The target was a DUF6968 domain-containing protein, with this sequence: MDQPFVSRTFVVGEQEVVCQFQRPVPRDHDYRCDCQIAFPSRKRAFHGFGIDEVQALLHAMQNAHADILVSDEYQNQGLMWLDMRELGLPLAGGLSTEDFLKSLRNSR

The starting binder was a nanobody, numbered sequentially along its chain: DVQLVESGGGLVQPGGSLRLSCAASGFIFILYDMGWFRQAPGKEREFIGAIFPGDQYTYYEVSEKGRFTISRDNSKNTLYLQMNSLRPEDTAVYYCAAGFAVRDDDNPDYWGQGTLVTVSS

In silico complex, binder last:
Amino acid sequence: MDQPFVSRTFVVGEQEVVCQFQRPVPRDHDYRCDCQIAFPSRKRAFHGFGIDEVQALLHAMQNAHADILVSDEYQNQGLMWLDMRELGLPLAGGLSTEDFLKSLRNSR
Amino acid sequence: DVQLVESGGGLVQPGGSLRLSCAASGFIFILYDMGWFRQAPGKEREFIGAIFPGDQYTYYEVSEKGRFTISRDNSKNTLYLQMNSLRPEDTAVYYCAAGFAVRDDDNPDYWGQGTLVTVSS
């Protein structure tokens, strides 16, 4: 069990959701950043790839953020960070959380 | 209802080229990684590569060595796989996938039905 490089803890009710990112590692032609989200009843693993460490980490954060926003914990159980519905992570294309959620509702 | 529909498969001679398409609907195309997998008869499904939505960064399994190119057209909700210098060992059913990570160990959220590519003399 590797110690994460950076992490964030979210709260849903009395339970925690822990999102952990590993230090980006080199591949032959780019970088990979692994991420794990520990939801109350399941674990989700993600990664981001990028041309350098920063881009790999950015992509991993974007992927994890989107996965949390579409989760039942966020949509139906009130998942928060520091008592906020804004989770403080980036989204692809520079979208706001509001724009992401509006798009999600319209695609249903 | 999410749908991923692959097309463009068929029979091609060794050394030839094919372009596969994946038409996507029922989800927010611009927010998802899109990727390609393939499965040859009797083998496990194999990751080919994927493309990120925002900056459209592409990443590939190292063994493909530049023969395959992934692209996406967000205005048409379509993912592409350009395959060049095809070999008999590229014969497989090719699958489109979507998710926030699309490698096998991350279990993409959505899959297409596949399109068969046969490379044979």

All structures and effects described here were predicted by computation and judged at the binding interface, not measured.

The first candidate carried Phe52Tyr in CDR2, where the phenylalanine lay against target Gly48, Phe49 and His59. Predicted binding was greatly improved. The tyrosine still met Phe49 and His59 and added a hydrogen bond to the Phe49 backbone, suggesting that its hydroxyl had found a polar partner on the target strand. This candidate became the template.

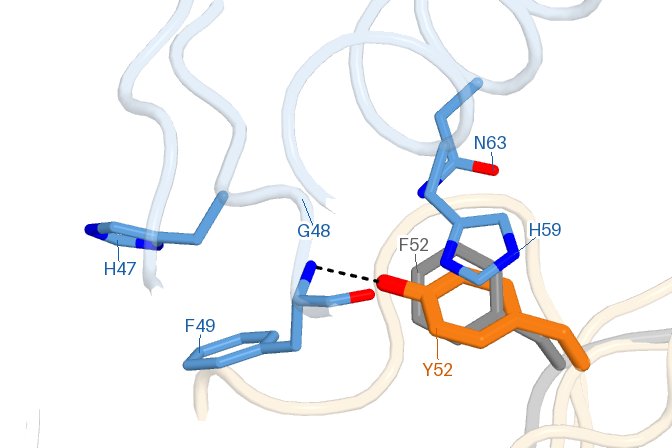
Phe52Tyr, with the old side chain in gray, the new one in orange, and target residues including Gly48, Phe49 and His59 in blue. Each close-up shows one of several predicted models, with close polar atoms joined by dashes; the text goes by what most predictions agree on, which may be fewer bonds.

Arg103Tyr replaced a CDR3 arginine that touched target Phe49 and sat near the similarly charged target Arg27. The replacement was predicted to be helpful and was carried forward. Tyr103 rested on target His47 and Phe49, while binder Asn107 gained a hydrogen bond to the backbone of target Ala45. A ring probably suited these aromatic neighbors, and relief from charge repulsion may have contributed.

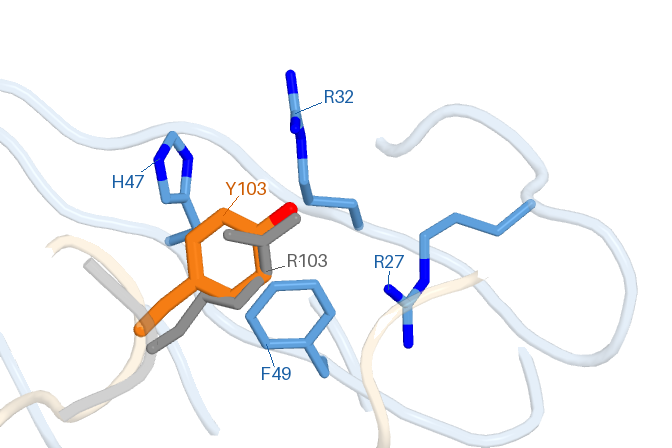
Arg103Tyr beside target Arg27, Arg32, His47 and Phe49.

In CDR1, Asp33Glu lengthened an acidic side chain that only grazed target Asn63 in the template. The predicted effect was negative, so the aspartate stayed. Glutamate made similarly faint contact, while binder Asn107 lost its bond to target Ala45 and binder Val62 left target Arg27. The extra length may have shifted the binder, although the local contacts offered no explanation.

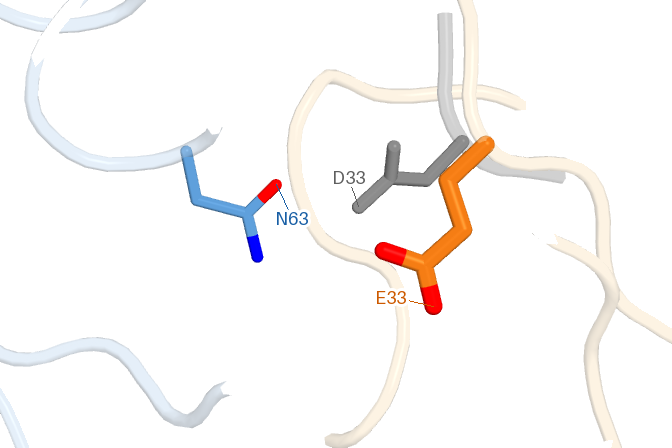
Asp33Glu near target Asn63.

Asp55Tyr put an aromatic ring in place of a CDR2 aspartate that hydrogen-bonded to Gln55 and His59 on a target helix. The candidate was predicted to bind far more weakly and was set aside. It could not be placed reliably on the target. The bulky tyrosine probably failed to reproduce the bonds of the short carboxylate.

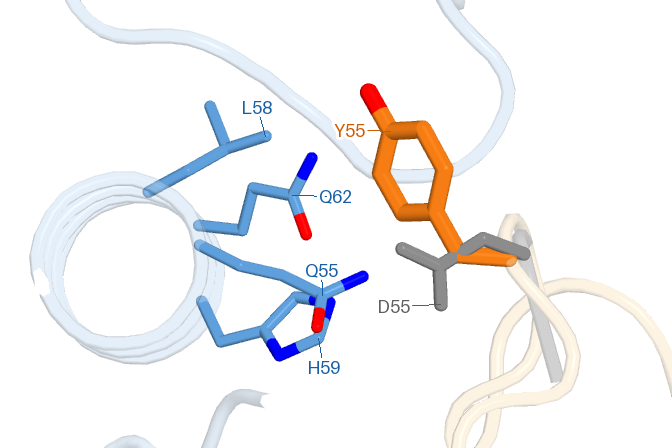
Asp55Tyr with target Gln55, Leu58, His59 and Gln62.

Asp55Leu exchanged the same aspartate, bonded to target Gln55 and His59, for a nonpolar residue of similar shape. Predicted binding was sharply reduced, and the template was kept. The binding arrangement was again uncertain. Because leucine is much closer to aspartate in size, the result pointed to lost polar chemistry more than to bulk.

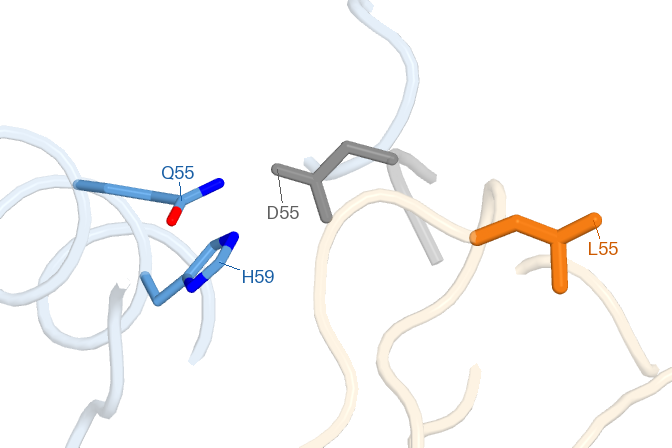
Asp55Leu laid onto the template's pose, with target Gln55 and His59.

Tyr52Ser shortened the binder residue that bonded to the backbone of target Phe49 and leaned on target His59. This was predicted to be very harmful and was not adopted. Serine only brushed His59 and made no bond to Phe49. It retained a hydroxyl, but apparently lacked the reach and packing surface that the ring supplied.

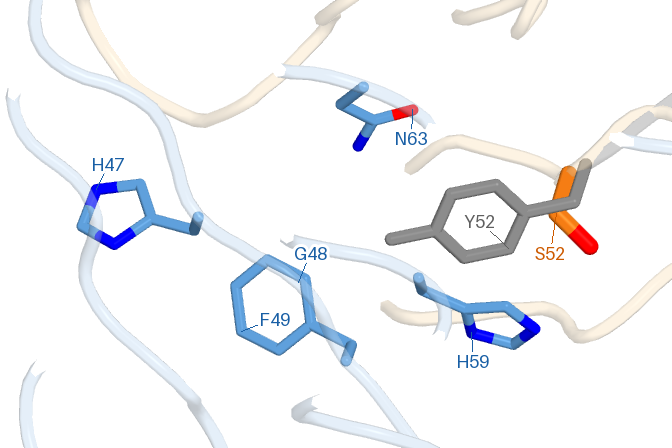
Tyr52Ser among target His47, Gly48, Phe49, His59 and Asn63.

The next candidate carried Phe100Val in CDR3, whose phenylalanine touched Ala66, Val70 and the target's own Phe100. It was predicted to bind more weakly, leaving the template as it was. Valine sat against target Asn63, Ala66 and Asp67, and binder Asp104 lost a hydrogen bond to target His47. The smaller side chain probably could not span the hydrophobic patch on the target's helices.

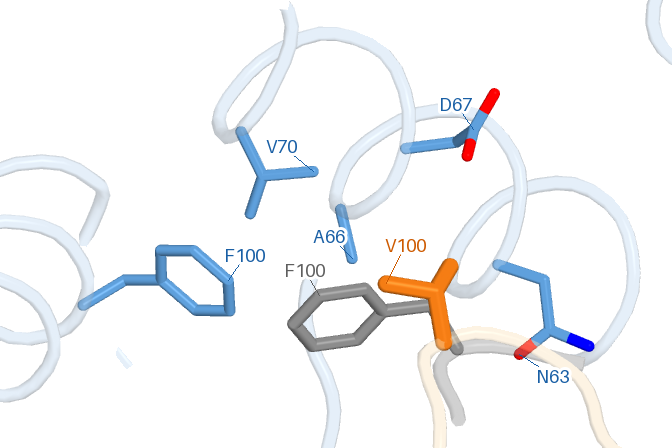
Binder Phe100Val with target Asn63, Ala66, Asp67, Val70 and Phe100.

Phe27Leu altered a CDR1 residue that made only glancing contact with target Ser107. Predicted binding was essentially unchanged, and the template kept its phenylalanine. Leucine had no consistent target partner, and binder Leu31 lost contact with target Ser103. Position 27 seemed too peripheral for this exchange to matter.

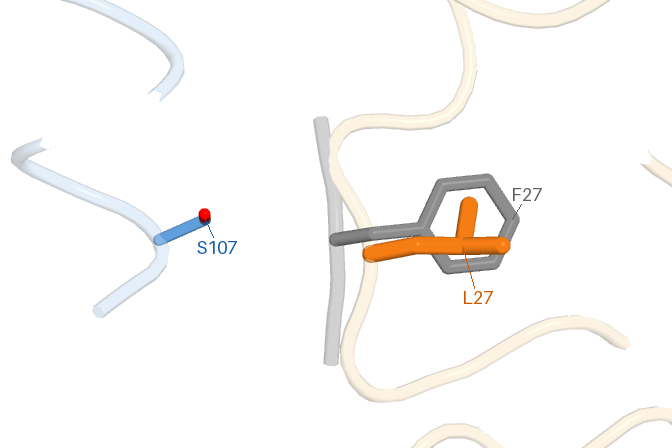
Phe27Leu near target Ser107.

Nearby, Leu31Ile moved the branch point of a binder side chain resting on target Phe100 and Ser103. The replacement was predicted to be harmless, but brought no clear gain and was not retained. Isoleucine kept those partners and also reached target Leu104. This helical surface appeared to accept either aliphatic shape.

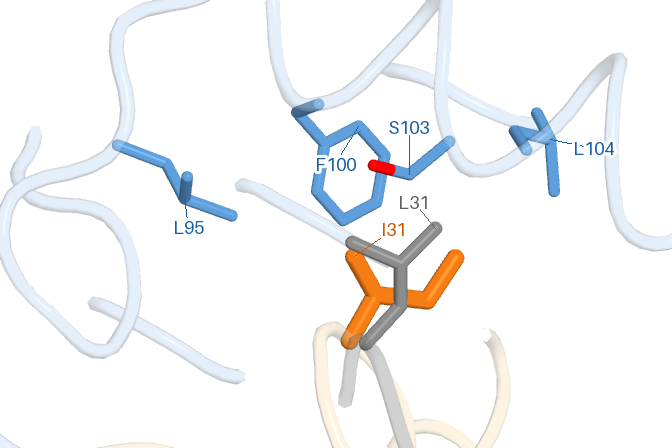
Leu31Ile with target Leu95, Phe100, Ser103 and Leu104.

Tyr103Met substituted a flexible chain for the CDR3 ring lying on target His47 and Phe49. The predicted effect was strongly negative, so tyrosine remained. Methionine touched the same residues, although binder Val62 lost target Arg27, and the contacts alone hardly explained so large a drop. Since methionine is also neutral, the earlier gain over arginine probably owed more to the flat ring than to removal of the charge.

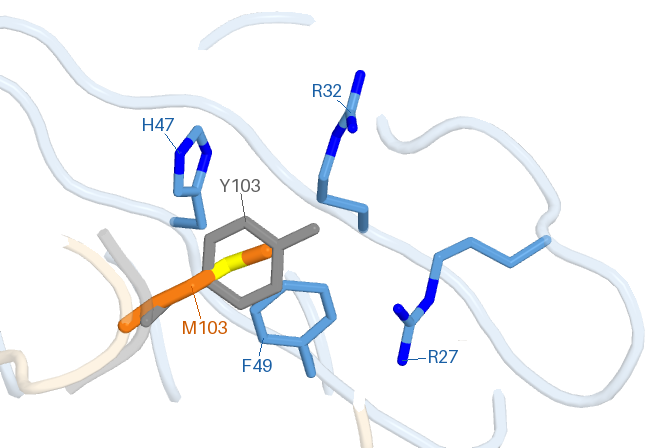
Tyr103Met beside target Arg27, Arg32, His47 and Phe49.

Tyr52Phe removed the hydroxyl from the CDR2 tyrosine that contacted target His59 and bonded to the backbone of target Phe49. Predicted binding was greatly reduced, and Tyr52 was kept. Phenylalanine still lay on His59 but lacked the hydrogen bond, and a new salt bridge between binder Asp109 and target Arg44 did not compensate. Together with the serine result, this suggested that the site needed both ring and hydroxyl.

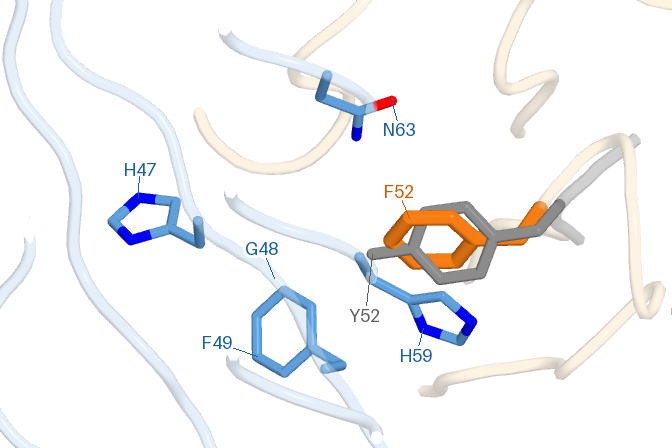
Tyr52Phe among target His47, Gly48, Phe49, His59 and Asn63.

Asp55Met placed a long, pliable side chain where the binder's aspartate bonded to target Gln55 and His59. It was predicted to be very harmful and was dropped. No dependable bound arrangement emerged. Flexibility was apparently no substitute for the carboxylate's hydrogen bonds.

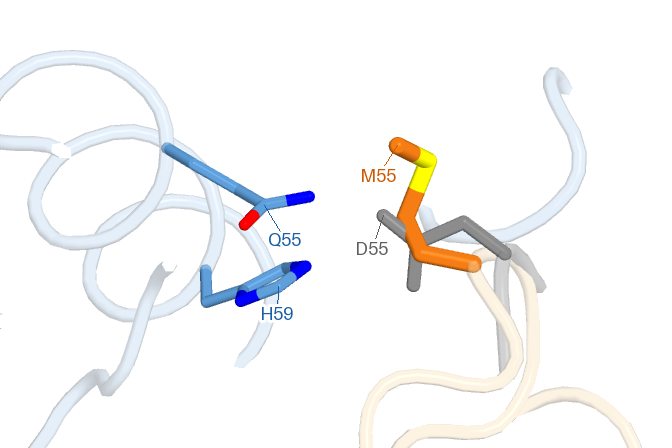
Asp55Met with target Gln55 and His59.

Ile28Ala trimmed a CDR1 side chain that lay against target Ser103 and Ser107. The candidate was predicted to bind more tightly and became the template. The backbone of Ala28 hydrogen-bonded to Ser107, and binder Leu31 gained contact with target Leu104. Removing bulk may have let the loop settle closer to the helix.

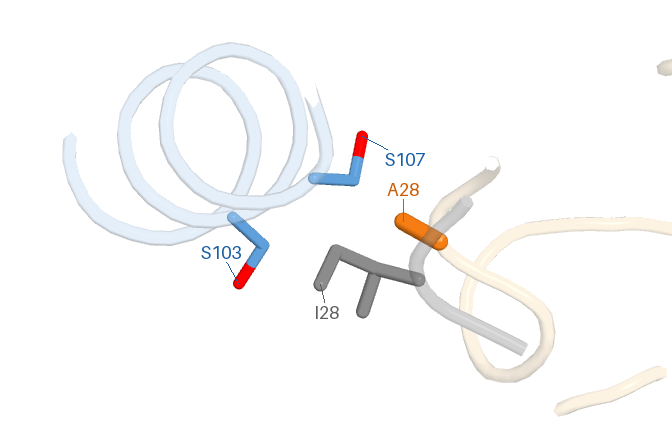
Ile28Ala beside target Ser103 and Ser107.

Asp55Tyr was then tried on this template, in which the aspartate still bonded to target Gln55 and His59. The predicted effect was again strongly negative, and the replacement was rejected. Tyr55 found no stable partner, although binder Pro53 picked up target Ala92. Loss of the aspartate's hydrogen bonds remained the likeliest cause.

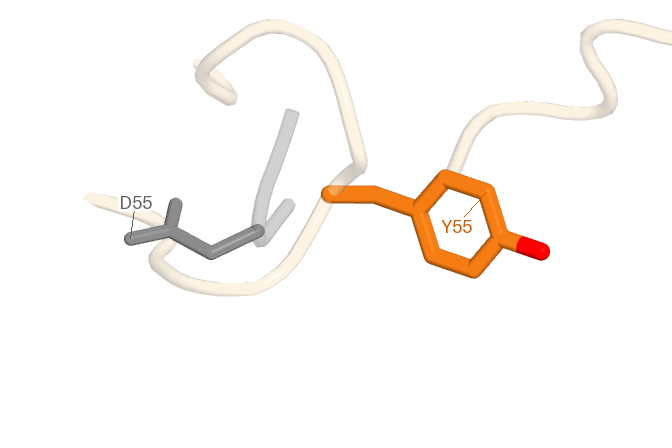
Asp55Tyr, with the template binder laid onto the candidate's pose.

Phe100Leu exchanged the CDR3 residue whose ring touched target Ala66, Val70 and Phe100, and whose backbone bonded to target Asn63. Predicted binding was reduced, so phenylalanine stayed. Leucine kept only Val70. Binder Tyr60 and Val62 also lost target Arg27, and binder Tyr103 lost target Phe49. As with valine, a smaller aliphatic group seemed unable to cover the patch as the ring did.

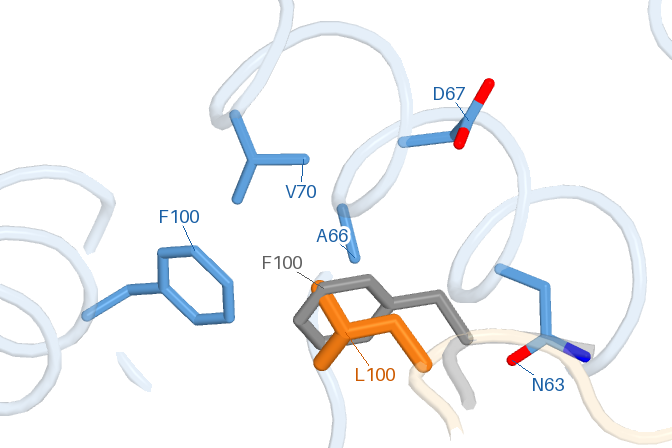
Binder Phe100Leu with target Asn63, Ala66, Asp67, Val70 and Phe100.

Gly54Tyr added a large side chain to CDR2, where glycine had only skimmed target Ala92 and Gly93. Predicted binding was about the same, and the template was left alone. Tyrosine lay against Ala92, Gly93 and Leu95 of that target loop, and binder Tyr57 gained packing with target Asp30. The contacts did not explain why the extra packing brought no benefit.

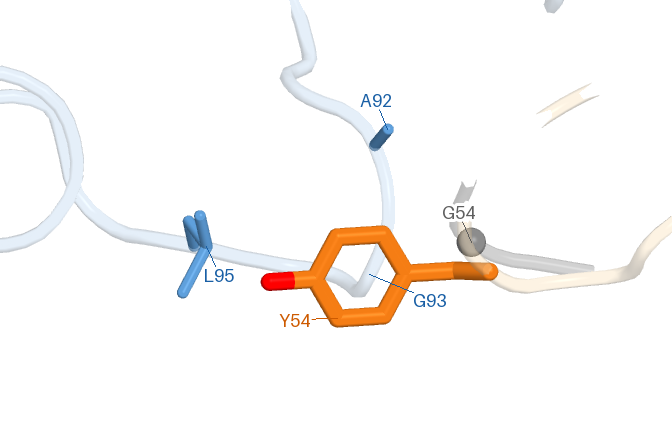
Gly54Tyr beside target Ala92, Gly93 and Leu95.

The best design overall combined Ile28Ala, Phe52Tyr and Arg103Tyr. It was predicted to bind far more tightly than the starting nanobody, with a confidently modelled interface. Its sequence was: DVQLVESGGGLVQPGGSLRLSCAASGFAFILYDMGWFRQAPGKEREFIGAIYPGDQYTYYEVSEKGRFTISRDNSKNTLYLQMNSLRPEDTAVYYCAAGFAVYDDDNPDYWGQGTLVTVSS

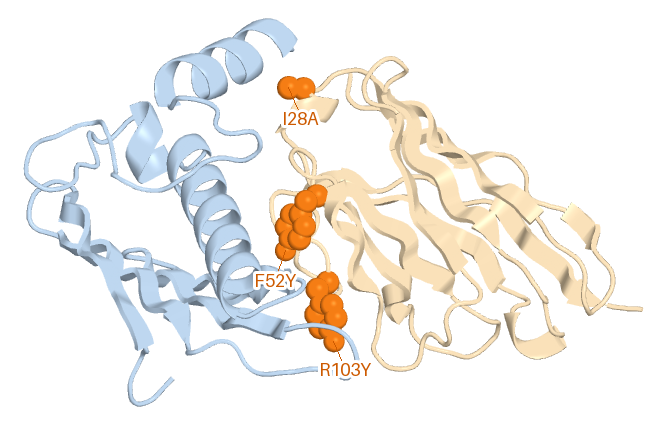
The whole final complex, with the target in pale blue, the binder in pale orange, and the Ile28Ala, Phe52Tyr and Arg103Tyr side chains as orange spheres.

The predictions favored a binder anchored by well-placed hydrogen bonds in CDR2 and aromatic packing in CDR3. Binder position 52 did best with tyrosine, which reached the backbone of target Phe49 while resting on target His59, and position 55 with aspartate, bonded to target Gln55 and His59. In CDR3, tyrosine was preferred at 103, against target His47 and Phe49, and phenylalanine at 100, across target Ala66, Val70 and Phe100. Binder Tyr57 also made broad contact around target Phe49 and His59, but was never varied. CDR1 fared best with a small residue at 28, leucine or isoleucine at 31, and aspartate rather than glutamate at 33, while added bulk at CDR2 position 54 earned nothing. Above all, the predictions argued against removing either the ring or the hydroxyl at 52, putting hydrophobic or aromatic side chains at 55, and trading the rings at 100 and 103 for nonaromatic chains.